Engineer: An isoleucine at the head of a charged loop marks this site on a protein disulfide-isomerase domain from Elysia.

The target sequence is MHSVELLTTFINERTGLNRNTDGSLQPQAGLIDEAESVLQDHMRQIIKANKENLKQVKDILLALKETTAEHHQEMLKYYMYIVDKIATTGGTDVIKEMISALDRTLFGIEEKSTRTEETLKRRRNVLQSFQQKQRDFLQAEKKQNQMDTGSPHDHHNSLPESRVTFRSQTDWTHAHSEL

The starting 94-residue minibinder is SDEEDEKINKEIKKLINKYAKEFAKRLVDKNEEELKKGDVDYTEVTKELKDEIYKKLVEKGFEKERIKKLLKSMLLLIEAMLIYYVLKTLEKRQ

Co-folded model of the target and the binder:
């Protein structure tokens, strides 16, 4: 590892900035390892998108505040905000819309602020990480279902609950508010 | 028509920038400490901002049903713009 990369790694570990050698943000900028683990471990509950499951996930995230470094506290609240948005809209489809909203905001703001734009880019990174976890979970679940459906005598007992929960998630994807 | 929608979208962008800045300043003036902590729910303020933009577009003579359709699809954008200007306003007041 070259000296520039070593200095960059040292700075990122001390500050949490997570920048490349050219100053651009790394894809892990804004991610909190413990919060990422909570989302990964509870992805089935999150995709179900019922309010009780999402409240449980939010309470687990809230408990992280006592052990989360000060420089991560704002982003930890953003993780809880994401869970609230899923609860409000009734599904994880809102994540794609949130990414689009952030991209359009960064393009459309008239009064630029480098520090504020970087905050939004860190939030965008968290949303992209969420999408990756969801894709990975659904892919792993699809492989499990293909294995289970190959054994028809235990068909009902081998189906994962997530299939049923995945359908109920869609009840919350419609935003019907009028102006 | 696509031409009418483009005119409305262009005006919406101007109004979002104008009124998100005004709403952000008022929010920070009243709730600076809560906003620094992230303790404010933006849902109701976002709806109020949307309603102000709707009102201004109607005053400019745009068709109500086109405005409603476009703003309904922009609620997350309006919220993101409001949050951006809240964060920027807080940055200036360090």
């Amino acid at each position: 590892m070259h000296s520039v990369e070593l200095l960059t790694t040292f700075i990122n570990e001390r500050t949490g900035l997570n920048r490349n050698t050219d100053g651009s943000l790394q894809p892990q900028a804004g991610l909190i390892d413990e919060a990422e683990s909570v989302l990964q471990d509870h992805m089935r509950q999150i995709i179900k998108a019922n309010k009780e499951n999402l409240k449980q996930v939010k309470d687990i995230l809230l408990a992280l505040k006592e052990t989360t470094a000060e420089h991560h506290q704002e982003m930890l609240k953003y993780y809880m905000y994401i869970v609230d948005k899923i609860a409000t809209t009734g599904g994880t489809d809102v994540i794609k819309e949130m990414i689009s909203a952030l991209d359009r905001t960064l393009f459309g703001i008239e009064e630029k602020s480098t520090r504020t734009e970087e905050t939004l880019k860190r939030r965008r990174n968290v949303l992209q990480s969420f999408q990756q976890k969801q894709r990975d979970f659904l892919q792993a679940e699809k492989k499990q279902n293909q294995m289970d459906t190959g054994s028809p005598h235990d068909h009902h007992n081998s189906l994962p609950e997530s299939r049923v929960t995945f359908r109920s998630q869609t009840d919350w994807t419609h935003a019907h508010s009028e102006l | 028509s696509d031409e009418e929608d483009e005119k409305i979208n262009k005006e919406i962008k101007k109004l979002i920038n104008k009124y998100a800045k005004e709403f952000a300043k008022r929010l920070v003036d009243k709730n600076e400490e809560e906003l620094k902590k992230g303790d404010v729910d933006y849902t109701e303020v976002t709806k109020e901002l949307k309603d102000e933009i709707y009102k201004k577009l109607v005053e400019k003579g745009f068709e109500k049903e086109r405005i409603k359709k476009l703003l309904k699809s922009m609620l997350l954008l309006i919220e993101a713009m409001l949050i951006y200007y809240v964060l920027k306003t807080l940055e200036k007041r360090q």

How do they meet?

Analyst: Every structure and binding outcome here comes from computation, with no measurement behind it. The binder's third helix lies across the target's helices and that isoleucine, I109, while its first helix reaches E110 and E111 in the same target loop. Each mutant is compared with the parent sequence, the best design so far.

Engineer: What does N17K/L87K do to the binder?

Analyst: It scores far below the parent sequence. In the parent, N17 on the first helix hydrogen-bonds to the backbone of target G108 and E110, and L87 on the third rests against target T116. Long, charged lysines may suit neither role, but the mutant has no reliable docking to inspect.

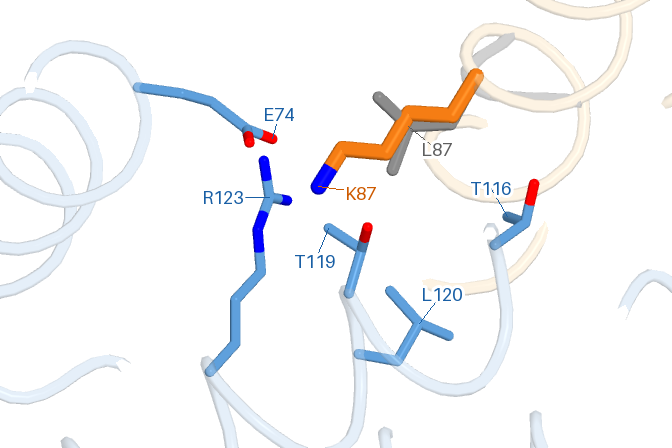
L87K is overlaid on the parent's pose, with the old side chain gray, the new one orange, and target residues including T116, T119 and L120 blue. Dashes in these pictures mark polar contacts in a single prediction; the description keeps to bonds found in a majority of the models.

Engineer: How about T89I/Q94E?

Analyst: That is computed to be favorable and becomes the parent sequence. Binder position 89, on the third helix, has no lasting target contact either way, and terminal position 94 only grazes target R115 before and after. Glutamate may add some attraction to that arginine, but the contacts don't explain the gain, and binder Y85 even loses its hydrogen bond to the backbone of target E110.

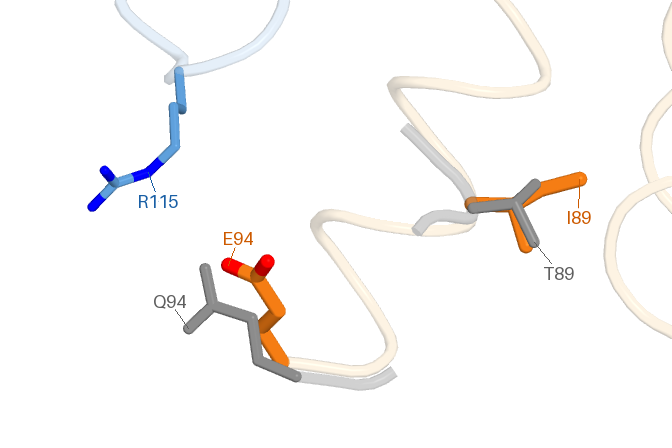
Q94E and T89I are shown with target R115.

Engineer: And G38Y/Y84S?

Analyst: This mutant is expected to be a much weaker binder. The parent's loop residue G38 just brushes target K77, whereas its Y84, on the third helix, nestles among target T105, I109, T116 and L120. No dependable complex emerges, perhaps because serine leaves that surface uncovered, though replacing a flexible glycine could also matter.

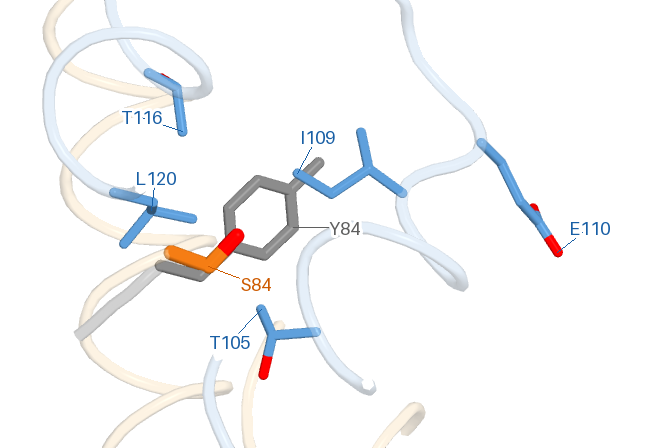
Y84S is shown with target T105, I109, E110, T116 and L120.

Engineer: What happens with E79L/K88Y?

Analyst: It underperforms badly in silico. On the binder's third helix, E79 hydrogen-bonds to target Y81 and forms a salt bridge with target K85, while K88 only skims target E111 and T116. Leucine can make neither polar bond, a plausible cost, but the mutant's placement is uncertain and tyrosine's share is unknown.

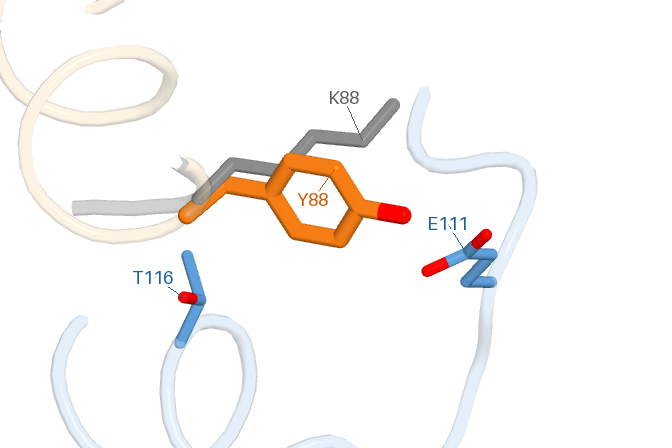
K88Y is overlaid on the parent's pose beside target E111 and T116.

Engineer: Where does E91T/K92Q land?

Analyst: It scores far below the parent sequence. Near the end of the binder's third helix, E91 hydrogen-bonds to target T116 and the backbone of R115 and T116, while K92 hardly reaches target E111. The mutant finds no convincing fit, possibly because threonine lacks glutamate's reach and charge.

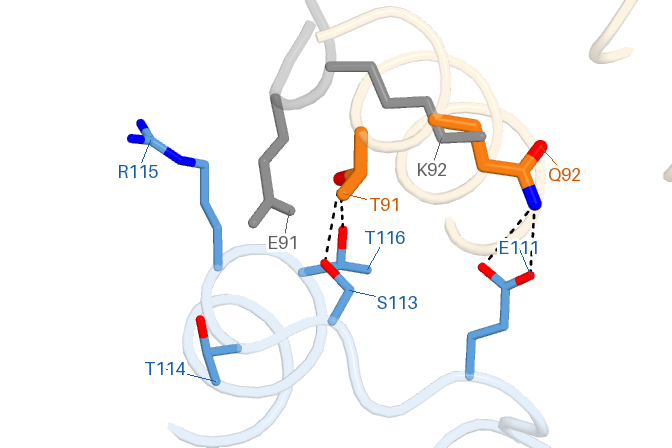
E91T and K92Q appear with target E111, S113, R115 and T116.

Engineer: What about K88G/E94L?

Analyst: The pair is computed to be strongly unfavorable. Binder K88 makes only glancing contact with target E111 and T116, as does binder E94 with target R115, so the contacts say little about why docking becomes unreliable. Glycine may destabilize the helix, and leucine gives up a charge near the arginine.

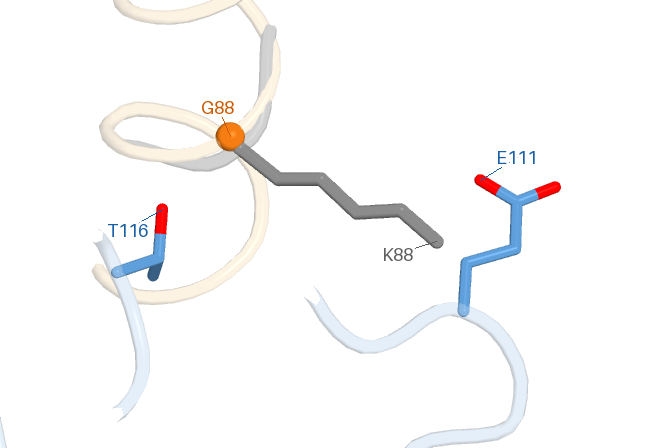
K88G is shown beside target E111 and T116.

Engineer: How does K13R/K88F fare?

Analyst: It outperforms the parent sequence by a wide margin in silico and replaces it. Binder F88 lies against target E111 and S113, suggesting that a broad ring covers this loop better than lysine does. On the first helix, K13 sits near the like charge of target R104, whereas R13 has no persistent contact, which may ease repulsion. The binder also shifts, gaining a salt bridge from its K21 to target E110 and restoring its Y85 bond to that residue's backbone. Neither edit can take sole credit.

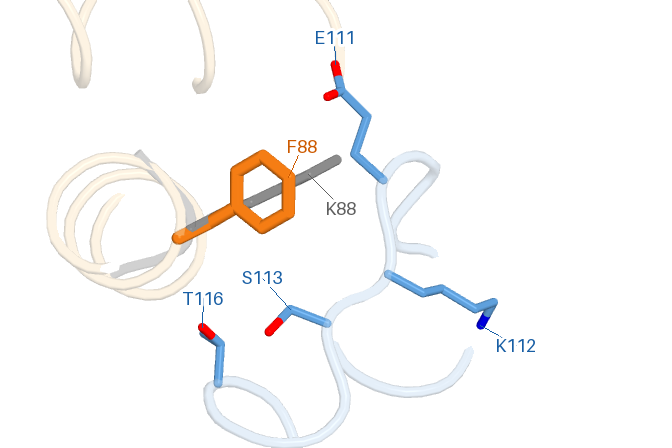
K88F is shown with target E111, K112, S113 and T116.

Engineer: What comes of E91M/E94A?

Analyst: A much weaker binder is expected. In the new parent sequence, E91 hydrogen-bonds to target S113 and T116, and E94 forms a salt bridge with target R115. Methionine and alanine cannot reproduce those bonds, which may be why no clear binding mode appears.

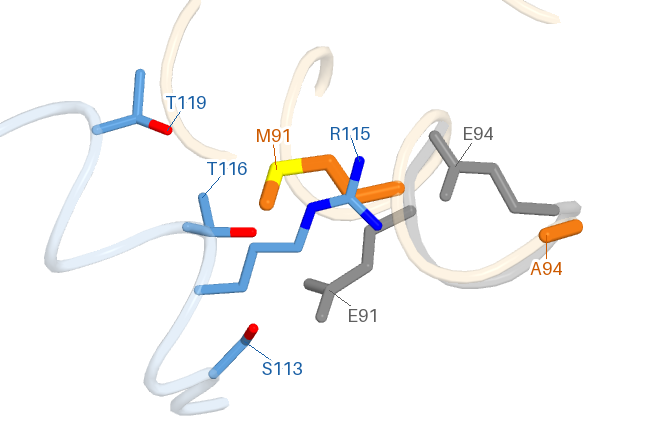
E91M and E94A are overlaid on the parent's pose near target S113, R115, T116 and T119.

Engineer: And N17Y/E91A?

Analyst: This mutant scores far below the parent sequence. It gives up both the binder's N17 amide, which bonds to the backbone of target G108 and E110, and its E91 carboxylate. Tyrosine may be too bulky there and alanine's side chain cannot hydrogen-bond, though no trustworthy complex confirms either cause.

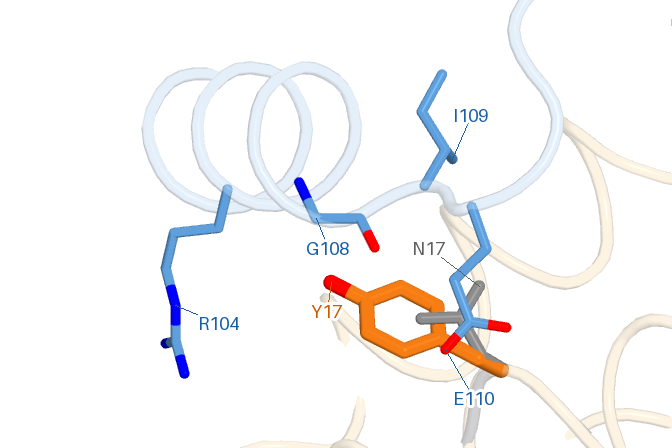
N17Y is overlaid on the parent's pose with target R104, G108, I109 and E110.

Engineer: What does G38P/D39Y do?

Analyst: It underperforms the parent sequence in silico. In the binder's loop, P38 meets target L62, K65 and K77, where glycine only brushes K77. Binder Y39 trades aspartate's salt bridge with target K77 for packing and a hydrogen bond with target D84. The binder moves, and its Y84 loses contact with target E117, so the new contacts apparently don't repay the losses.

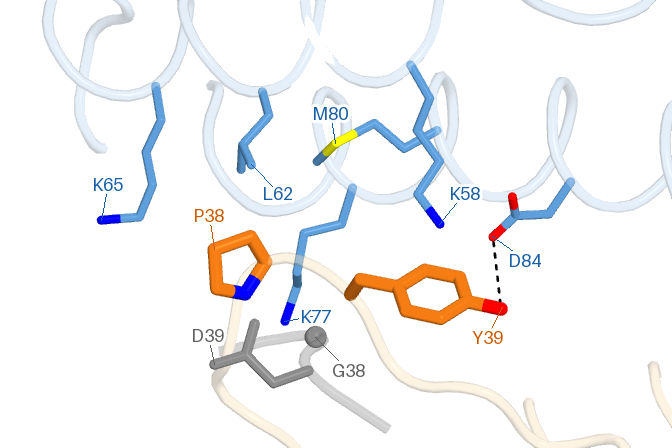
G38P and D39Y appear with target L62, K65, K77 and D84, with the old binder overlaid on the new pose.

Engineer: How about L77Q/Y84L?

Analyst: That is computed to be highly unfavorable. On the parent's third helix, L77 leans on target R104, while Y84 combines broad packing with hydrogen bonds to the backbone of target E111 and S113. The mutant's position is unresolved. Leucine lacks the ring and hydroxyl, so hydrophobicity alone may be insufficient at 84, although polar glutamine at 77 could contribute.

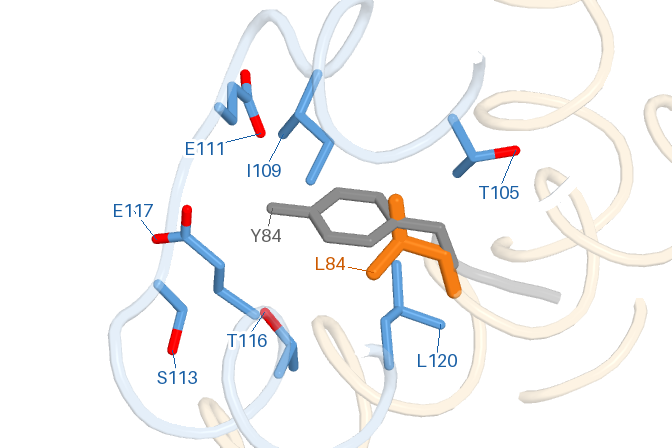
Y84L is shown among target T105, I109, E111, S113, T116 and L120.

Engineer: Where does K21T/Y84R fall?

Analyst: It scores far below the parent sequence. Binder K21, on the first helix, pairs with target E110 and E111, which threonine cannot do by charge. Arginine at 84 would bring a charge toward the nonpolar target residues I109 and L120. Either could explain the lack of a credible docking.

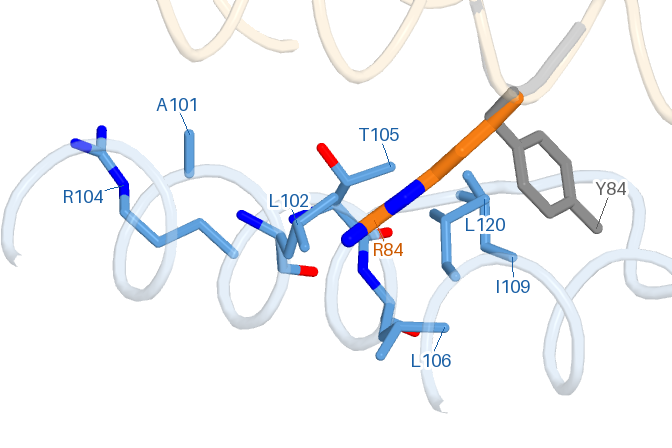
Y84R is overlaid on the parent's pose near target L102, T105, I109 and L120.

Engineer: What happens with L76F/Y85H?

Analyst: The mutant is expected to be a far weaker binder. Along the parent's third helix, L76 touches target E97, and Y85 rests on target I109 while bonding to the E110 backbone. Phenylalanine might crowd its spot and histidine might fall short of that bond, but the modelled complex is too uncertain to tell.

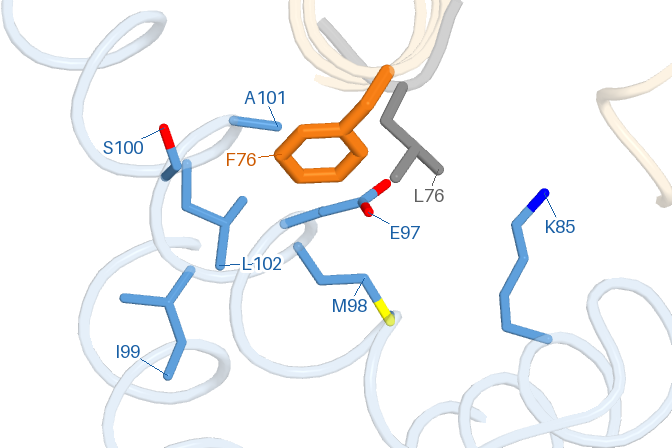
L76F is overlaid on the parent's pose with target K85, E97, M98 and A101.

Engineer: And F88V/E91R?

Analyst: It underperforms heavily in silico. Neither new residue keeps hold of the target, whereas binder F88 covers target E111 and S113 and binder E91 bonds to target S113 and T116. The binder shifts, losing salt bridges from its K21 to target E110 and its D39 to target K77. Valine may be too small, and target R115 may repel the arginine.

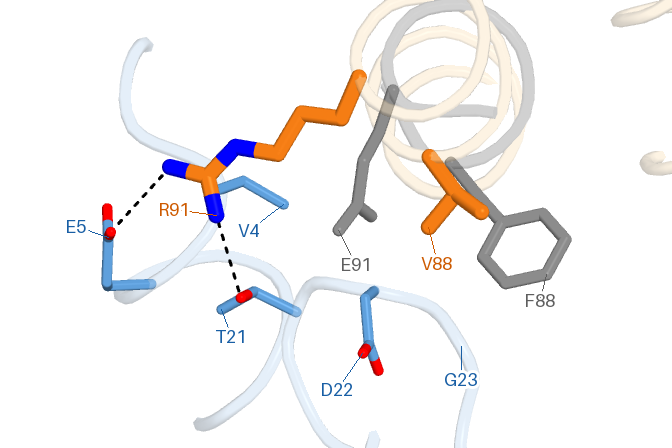
E91R and F88V appear with target V4, E5, T21, D22 and G23, with the old binder overlaid on the new pose.

Engineer: How does Y85L/E91D compare?

Analyst: It scores far below the parent sequence. Leucine removes the binder hydroxyl that bonds to the backbone of target E110. Aspartate keeps the charge at 91 but is one carbon shorter and may miss target S113 and T116. With no reliable placement, both explanations remain inferences.

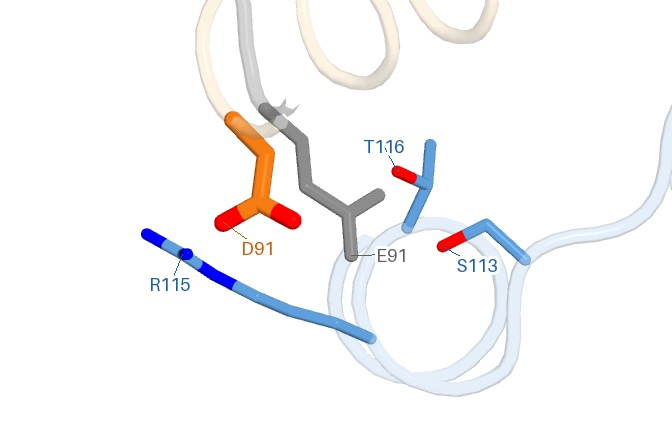
E91D is overlaid on the parent's pose beside target S113, R115 and T116.

Engineer: Which design is best overall?

Analyst: The one carrying K13R/K88F/T89I/Q94E, which scores far above the start and has a confidently predicted interface.

Its sequence is SDEEDEKINKEIRKLINKYAKEFAKRLVDKNEEELKKGDVDYTEVTKELKDEIYKKLVEKGFEKERIKKLLKSMLLLIEAMLIYYVLFILEKRE

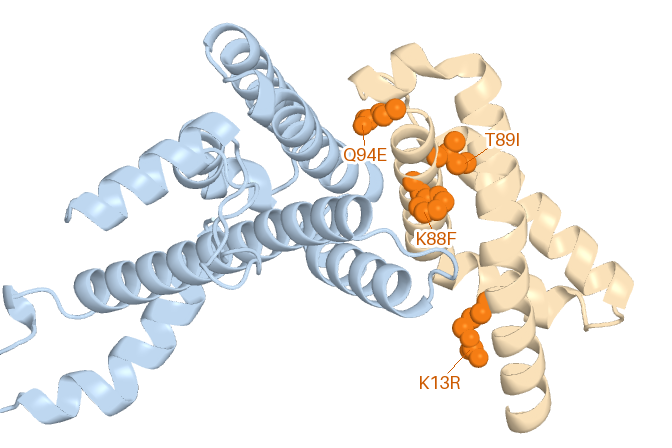
The whole final complex shows the target in pale blue and the binder in pale orange, with the K13R/K88F/T89I/Q94E side chains as orange spheres.

Engineer: What does this target want from a binder?

Analyst: The predictions favor a helix presenting aromatic rings to the target's loop from I109 to S113. Binder Y84 and Y85 supply both packing and hydrogen bonds to its backbone, and F88 adds cover. Nonpolar binder residues L76, L77, A80 and M81 extend the contact along the helix.

Around that core, they favor matched polar groups on the binder: E91 reaching target S113 and T116, E94 beside target R115, E79 facing target Y81 and K85, and D39 opposite target K77. The first helix offers the target's loop a small amide at 17 and a positive charge at 21.

Because every edit comes paired, each position's preference is an inference. Still, the predictions argue against replacing the binder's tyrosines at 84 and 85, shortening or neutralizing its E91, reversing that charge, putting a small residue at 88, or trading salt bridges for extra bulk.